A lysine on a strand of peptidase S51 dipeptidase E, from Erysipelotrichales, sits at the heart of this site, where all three CDRs of a 125-residue nanobody meet it.

Target sequence: MNILLSSYDFHEEWAQDIIRPLLHQDMKVVVIPFSFDEKEVKTVDDYDQHYGVHGQHIPYILRPFHYYGIDDIEFVDYFRDDKETVQKKVMSADILFFTGGLPDQYFERLKQFELIPLIQKSSALIIGASAGAMIQFDHYHITPDDDYPEYHYQKGLGLVSGFEIEVHYCHSPVQDMGIQRVIEEKGLPTYTVANDGGILCYQDKLIPFGNAYLVNNSEDKEIFF

Starting nanobody: QVQLVESGGGVVQTGDSLMLSCTVSGHNFSTLDLGWFRQTPRKQREFVAAIMKDDGLTIYGNSVKGRFTVSRDNAKNMVYLRMNSLKPEDTAVYFCAVLLRPLGTINLAEDYDYWGQGTQVTVSS

Predicted structure:
Amino acid sequence: MNILLSSYDFHEEWAQDIIRPLLHQDMKVVVIPFSFDEKEVKTVDDYDQHYGVHGQHIPYILRPFHYYGIDDIEFVDYFRDDKETVQKKVMSADILFFTGGLPDQYFERLKQFELIPLIQKSSALIIGASAGAMIQFDHYHITPDDDYPEYHYQKGLGLVSGFEIEVHYCHSPVQDMGIQRVIEEKGLPTYTVANDGGILCYQDKLIPFGNAYLVNNSEDKEIFF
Amino acid sequence: QVQLVESGGGVVQTGDSLMLSCTVSGHNFSTLDLGWFRQTPRKQREFVAAIMKDDGLTIYGNSVKGRFTVSRDNAKNMVYLRMNSLKPEDTAVYFCAVLLRPLGTINLAEDYDYWGQGTQVTVSS
């Protein structure tokens, strides 16, 4: 099972009915916070300001899991954990959590620790927001923004395929142009996912919840009459 | 090849309960994802509930959650919709449907492959 989010706020009312049945208080969460920007995080001290025990992202990552009564939450440490430790933590998870940030740098760091085959074979519930949602795809589009000025495609983990998502959807012209372009170039079903939206990939079916919608449906009018 | 037959519709009063049944034939029932939809005149079909194969995960539309319960009996090839605390706004033709297509969207009527003929539910005030 894969959960594709734009924000960490999956404890809020818009997500509770979908998320609550999937979570059990005895589950172990492993957070893989490898999405950080190399321009902002150069040293272990920089890393600690983001993902150390008092790091700026920690309260926002912990809050949704604590809401569901999950307290067994472990972080992979990019600077302190060796490869064998990282791999053991990842294999121990009932839930793998993928953070937001830069998805291409994320993918390269996952590759650095040889995690890609382990994640692909994992039976864990995989939850990711923003970059952490996008990297779950085999390939995904990047709508231009401050971090990526050019429209392009990136390779991901290959956990999900056959559709596209636009995260942080807010009806901007740039996002709408990016969506239309991927529909024209790939011909895949494309979903908008707002900060209060998500998609559950359950077996071979898609379950959008909150503010998440399919763009440009393929219509088969004979089926509905 | 798949056939669906709904039953259990009727006329009830506000606050009543009703259970709809759907018999499914022509496929291995235990492998089917099943949905309930409803339609009023001149409106699009509204998602009501779904029940997934295997673990039986249930999904509900916002207008019915807490009042309706979907269930399945794989031995009888049946899916059920129990409707409690019925309101006049629940008046509709209710359809059961099968979702087979890969990457089908569970709450999107256009993605469902096979449909029953529907059963009328009328809730009087």
């Amino acid at each position: 099972m894969n959960i594709l989010l734009s924000s960490y706020d999956f404890h809020e009312e818009w997500a509770q009915d979908i998320i609550r049945p999937l979570l059990h208080q005895d589950m172990k969460v492993v957070v893989i916070p490898f999405s950080f920007d190399e321009k902002e995080v150069k040293t272990v001290d920089d890393y600690d300001q983001h993902y150390g025990v008092h790091g700026q992202h920690i309260p926002y990552i912990l809050r949704p899991f604590h809401y569901y009564g999950i307290d067994d939450i472990e972080f992979v440490d990019y600077f302190r954990d060796d490869k064998e430790t990282v791999q053991k933590k990842v294999m121990s998870a009932d839930i793998l959590f993928f953070t937001g940030g830069l998805p291409d740098q994320y993918f390269e760091r996952l590759k650095q620790f040889e995690l890609i085959p382990l994640i692909q074979k994992s039976s864990a519930l995989i939850i990711g927001a923003s970059a952490g949602a996008m990297i779950q795809f085999d390939h995904y589009h990047i709508t231009p923004d401050d971090d990526y000025p050019e429209y392009h495609y990136q390779k991901g983990l290959g956990l999900v395929s056959g559709f596209e998502i636009e995260v942080h959807y807010c009806h901007s012209p740039v996002q709408d142009m990016g969506i239309q372009r991927v529909i024209e170039e790939k011909g895949l079903p494309t979903y908008t996912v707002a900060n209060d939206g998500g998609i559950l990939c359950y077996q071979d079916k898609l379950i959008p919840f909150g503010n998440a919608y399919l763009v440009n449906n393929s219509e088969d009018k004979e089926i509905f009459f | 090849q798949v056939q669906l037959v709904e039953s259990g519709g009727g006329v009830v009063q506000t606050g009543d309960s009703l259970m709809l049944s759907c018999t499914v034939s022509g496929h291995n029932f235990s492998t089917l994802d099943l949905g309930w939809f409803r339609q009023t005149p001149r409106k699009q079909r509204e998602f009501v509930a779904a029940i997934m194969k295997d673990d039986g995960l249930t999904i509900y539309g916002n207008s019915v959650k807490g009042r309706f319960t979907v269930s399945r009996d794989n031995a009888k090839n049946m899916v059920y919709l129990r409707m409690n605390s019925l309101k006049p706004e629940d008046t509709a033709v209710y359809f059961c449907a099968v979702l087979l297509r890969p990457l089908g969207t569970i709450n999107l009527a256009e993605d469902y492959d096979y449909w029953g003929q529907g059963t009328q539910v009328t809730v009087s005030s």

That lysine, target K205, forms a salt bridge with binder D33 and lies against binder M52 and L99. CDR3 runs alongside, hydrogen bonding backbone to backbone with target D204 and L206, while CDR2 reaches a hydrophobic patch around target I18, Y202 and I207. Numbering is sequential along each chain, with no antibody scheme. The verdicts on binding come from scoring predicted interfaces, so neither structures nor outcomes are measured.

## Design 1: R101N/I106R

Together, the CDR3 edits R101N/I106R are predicted to be strongly deleterious. In the starting complex, binder R101 only grazes target D204 and K205, whereas binder I106 bonds to the backbone of target L206 and rests on I207. The variant has no reliable placement, and this pair alone cannot show which edit is responsible.

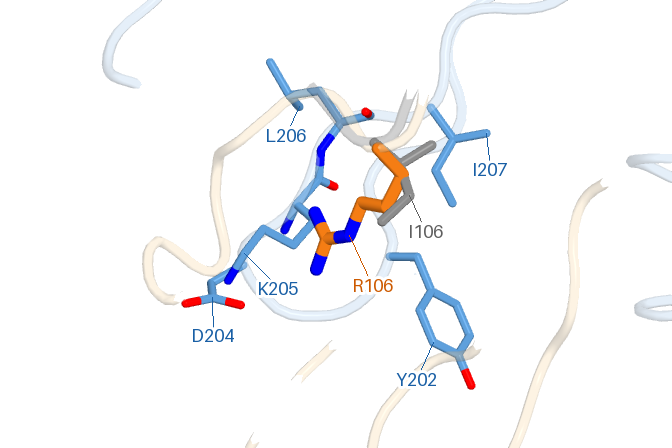
I106R overlaid on the earlier pose, with the old side chain gray, the new one orange and target Y202 and D204 to I207 blue. In every panel, a dashed line is a polar contact in that particular model; some don't hold up in repeat predictions, and the text doesn't count them.

## Design 2: I106R

On its own, I106R is also predicted to be strongly deleterious. Again no convincing complex forms, so the arginine is enough to do the damage. A long, charged side chain probably suits the hydrophobic contact with target I207 poorly.

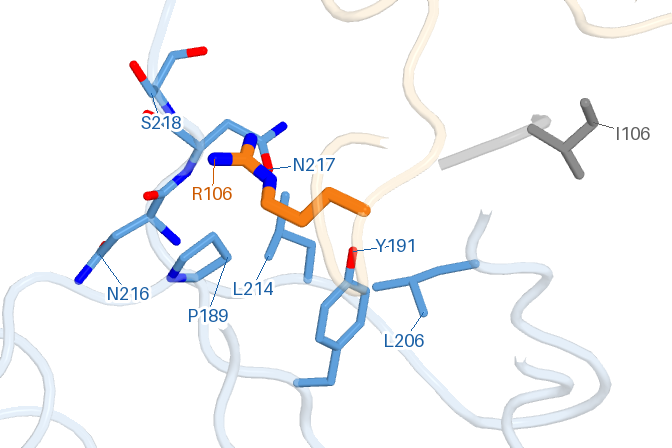
I106R overlaid on the earlier pose, near target residues including Y191, L206 and L214.

## Design 3: R101K

R101K is predicted to be beneficial and becomes the working design. Lysine keeps the positive charge and, like arginine, merely brushes target D204 and K205. The contacts do not explain the gain.

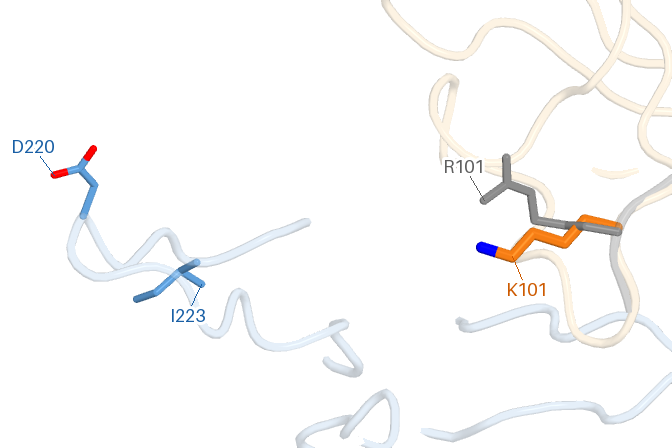
R101K, with target D220 and I223.

## Design 4: K53R

In CDR2, K53R is predicted to be deleterious, so the lysine stays. Arginine preserves the salt bridge to target D204 and still lies against Q203, close to the like charge of K205, but the hydrogen bond to Q203 disappears. Lysine's compact amino group may be better placed to serve both partners.

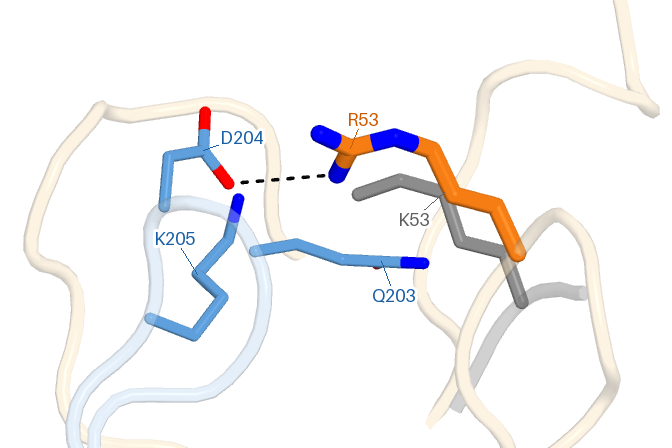
K53R beside target Q203, D204 and K205.

## Design 5: L57Y

L57Y, also in CDR2, is predicted to be strongly beneficial and joins the working design. Leucine touches target P21 and Y202. Tyrosine keeps both, extends to L22, L200 and I207, and hydrogen bonds to the backbone of target I18. The ring appears to fill a hydrophobic hollow between helix and strands, with a polar partner for its hydroxyl.

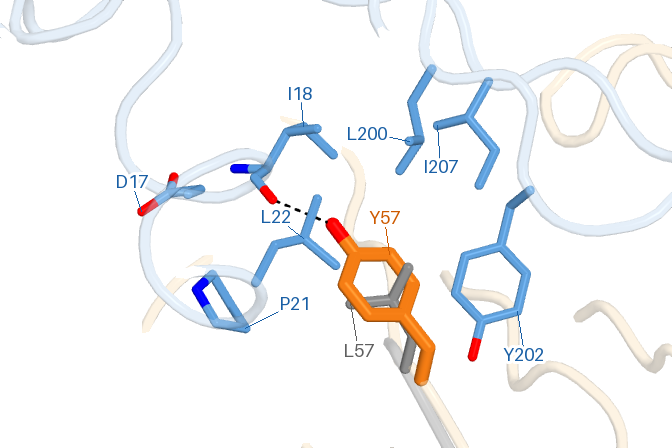
L57Y among target I18, P21, L22, L200, Y202 and I207.

## Design 6: L100M/L108I

The CDR3 pair L100M/L108I is predicted to be beneficial, and both edits are carried forward. Binder residue 100 skims target K205 before and after, while residue 108 stays lightly against target L214 and leaves N217. Binder L103 also stops packing against target L206. None of this accounts for the improvement or separates the edits.

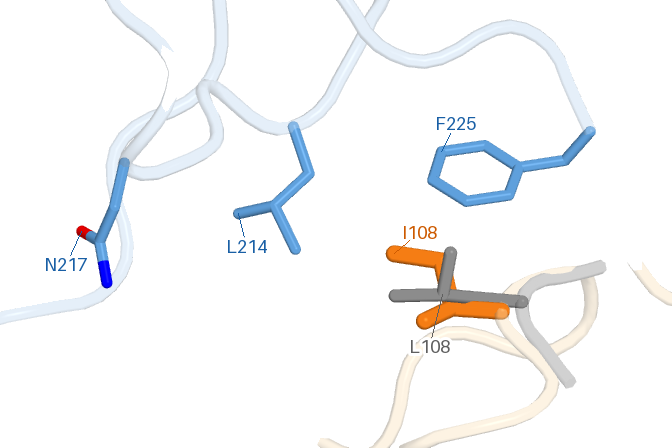
L108I, with target L214, N217 and F225.

## Design 7: M52W/P102W

Introducing two tryptophans, M52W/P102W, is predicted to be strongly deleterious. In the working design, binder M52 nestles against target Y202 and K205, and binder P102 hardly reaches target D204. The variant cannot be placed with confidence. Crowding at 52 or loss of proline's restraint on CDR3 could each be the cause.

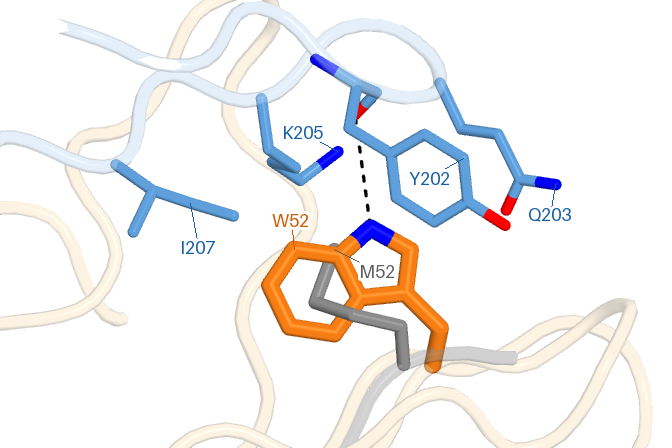
M52W near target Y202, Q203, K205 and I207.

## Design 8: I106L/N107I

I106L/N107I is predicted to be strongly deleterious too. The original binder residues cover target L206 to P208, with N107 against the proline. No dependable pose remains to inspect, but a more hydrophobic pair is evidently not sufficient for this stretch of strand.

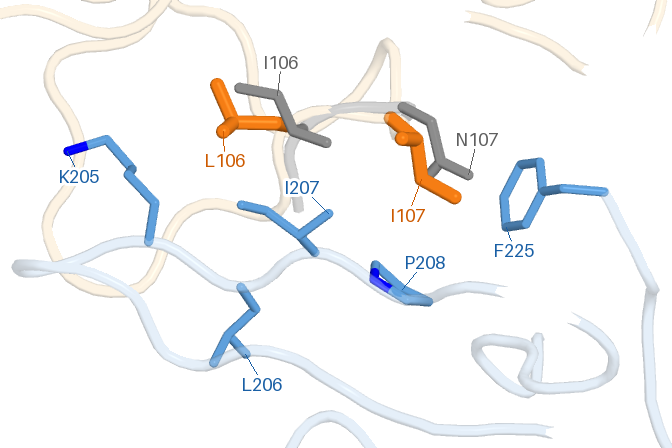
I106L/N107I, with target K205 to P208 and F225.

## Design 9: Y57W/I108L

With Y57W/I108L, the effect is predicted to be strongly deleterious, and the binding mode becomes uncertain. Tryptophan may be too large for the tyrosine's hollow, and it has no hydroxyl to offer the backbone of target I18. The simultaneous return to leucine at binder position 108 could also contribute.

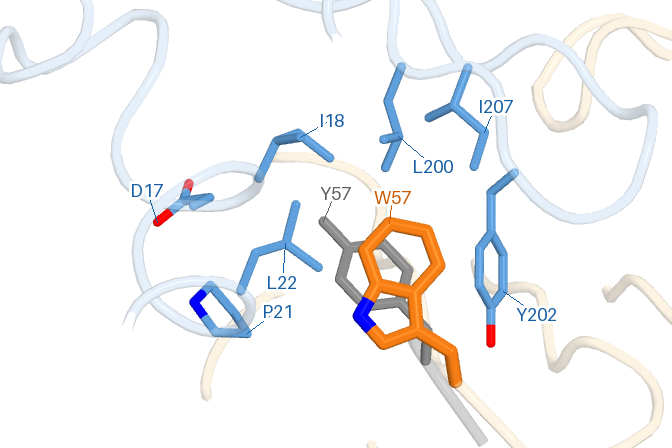
Y57W among target I18, P21, L22, L200, Y202 and I207.

## Design 10: D113N

D113N is predicted to be neutral and is not kept. Neither aspartate nor asparagine at this CDR3 position makes a lasting contact with the target, which probably explains why removing the charge matters so little.

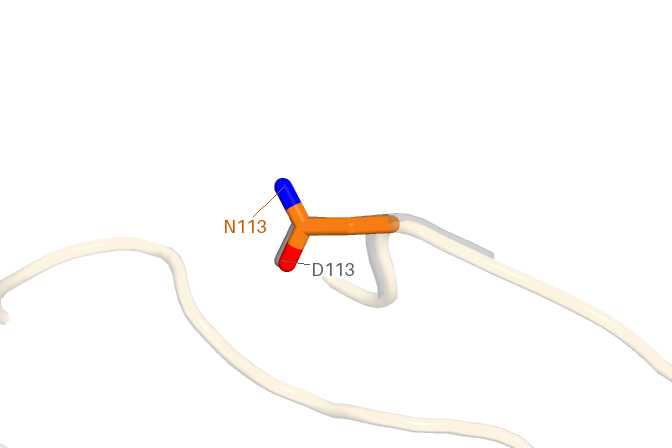
D113N, with no target residue close enough to draw.

## Design 11: M100L

The reversion M100L is predicted to be neutral, and the working design retains methionine. Either side chain only glances off target K205. This suggests that L108I supplies most of the gain in design 6.

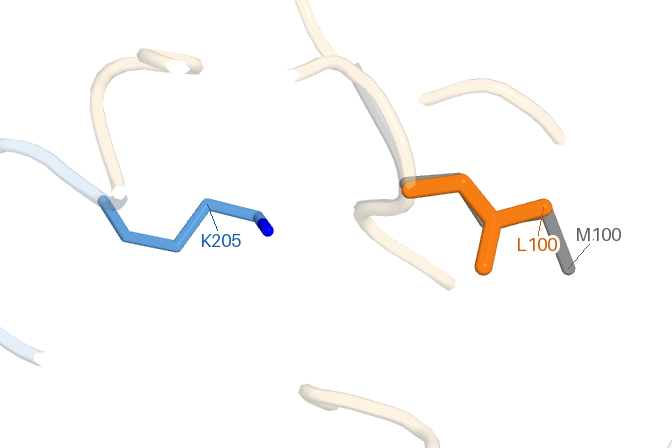
M100L beside target K205.

## Design 12: I59N

Back in CDR2, I59N is predicted to be deleterious. Isoleucine spans target I18 and I207, whereas asparagine reaches only I207. A polar amide is presumably a poor bridge between two aliphatic side chains.

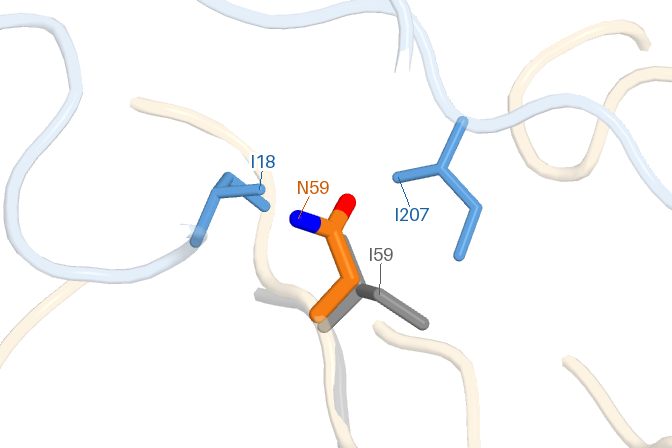
I59N, with target I18 and I207.

## Design 13: D55S/I106Y

Combining D55S/I106Y is predicted to be strongly deleterious. Serine gives up a faint CDR2 contact with target Y202. Tyrosine keeps the backbone bond to target L206 and the packing against I207, and even adds P208. The contacts offer no clear reason for so large a loss, though the ring may strain the loop's fit.

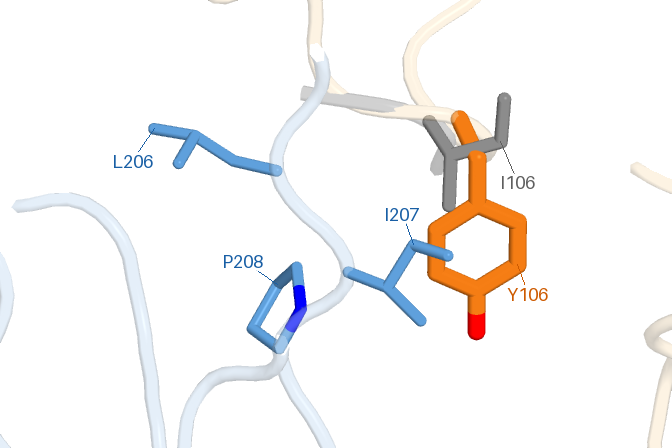
I106Y along target L206, I207 and P208.

## Design 14: D54T/G104L

D54T/G104L is predicted to be strongly deleterious, leaving no trustworthy pose. Both binder positions normally make hydrogen bonds, D54 to target Q203 and G104 to the backbone of target L206. Glycine may permit a close approach that leucine obstructs, but the edit at 54 cannot be excluded.

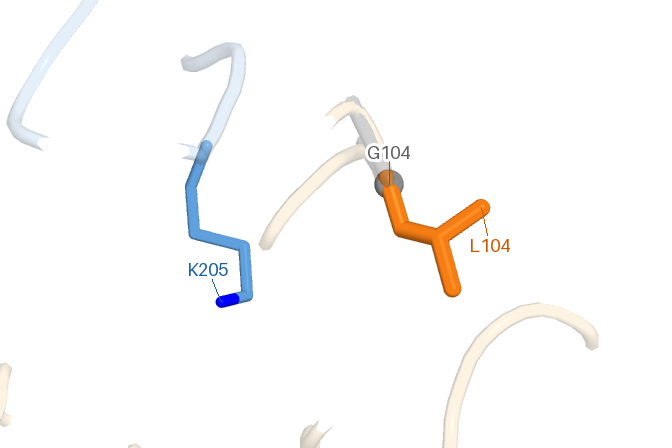
G104L near target K205.

## Design 15: I106L

Taken alone, I106L is predicted to be strongly deleterious. Leucine retains the backbone bond to target L206 and the contact with I207, and adds K205. CDR2 changes too: binder M52 meets target Q203, binder D55 settles against target Y202, and binder K53 loses its hydrogen bond to Q203. Since both arginine and leucine fare badly, isoleucine's β-branched shape may be what seats the nanobody.

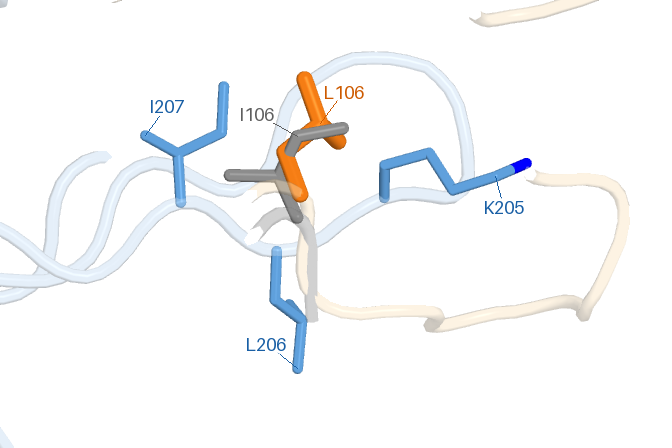
I106L along target K205, L206 and I207.

## Design 16: Y57F/I108W

The pair Y57F/I108W is predicted to be strongly deleterious. Phenylalanine keeps the tyrosine's hydrophobic contacts but cannot bond to the backbone of target I18. Tryptophan now presses against target L214, N216 and I223, and binder K53 again loses its bond to target Q203. The missing hydroxyl, the added bulk or both could be responsible.

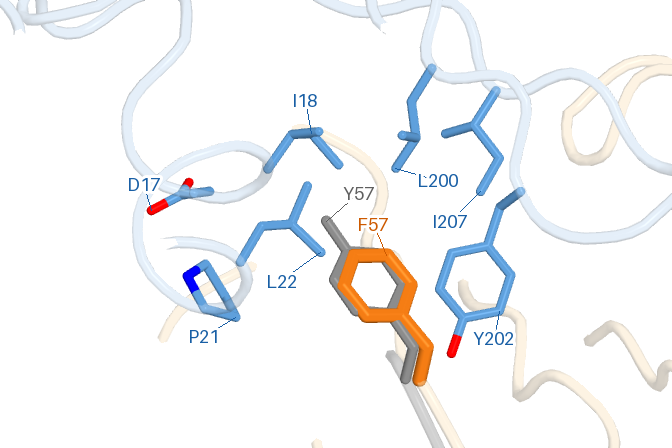
Y57F among target I18, P21, L22, L200, Y202 and I207.

## Design 17: T105S

Trimming a methyl group from CDR3 with T105S is predicted to be strongly deleterious. Serine still hydrogen bonds to target Y191 and touches P208, so the contacts leave the loss unexplained. Threonine's branch may help hold the hydroxyl and backbone in position.

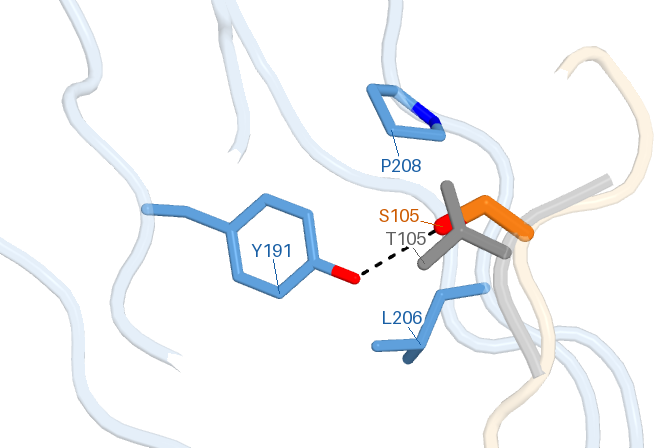
T105S, with target Y191, L206 and P208.

## What the target wants

The best design carries L57Y/L100M/R101K/L108I. Its interface is confidently modelled, and its predicted binding is much better than that of the start.

Final nanobody: QVQLVESGGGVVQTGDSLMLSCTVSGHNFSTLDLGWFRQTPRKQREFVAAIMKDDGYTIYGNSVKGRFTVSRDNAKNMVYLRMNSLKPEDTAVYFCAVLMKPLGTINIAEDYDYWGQGTQVTVSS

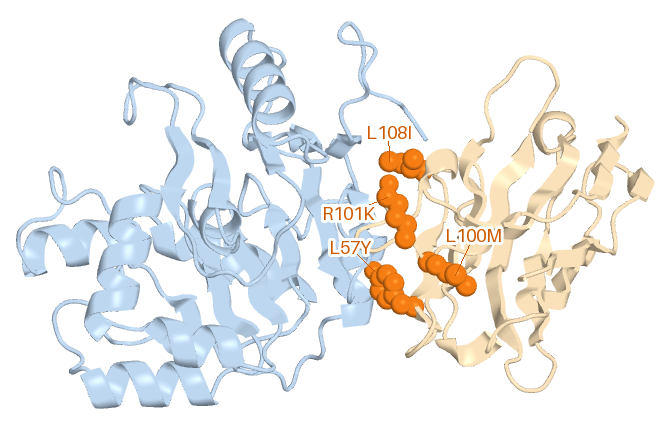
The final complex, with the target pale blue, the binder pale orange and the side chains that differ from the start as orange spheres.

The predictions favor a CDR3 whose residues 103, 104 and 106 pair with the target backbone at D204 and L206, with β-branched T105 and I106 and probably glycine at 104. In CDR2 they favor tyrosine at 57, the largest gain, and a hydrophobic I59 between target helix and strand. Binder D33, K53 and D54 supply polar partners for target Q203 to K205, while binder M52 and L99 flank that lysine and framework K65 pairs with target D17.

At the binder's rim, K101 and apparently I108 are preferred for unclear reasons, and positions 100 and 113 tolerate the conservative edits tried. The predictions argue against arginine at 53, a polar residue at 59 and even small changes of shape at 105 or 106. Added bulk at 52, 102, 104 or 108, or another aromatic at 57, also looks risky, although that evidence comes only from paired edits.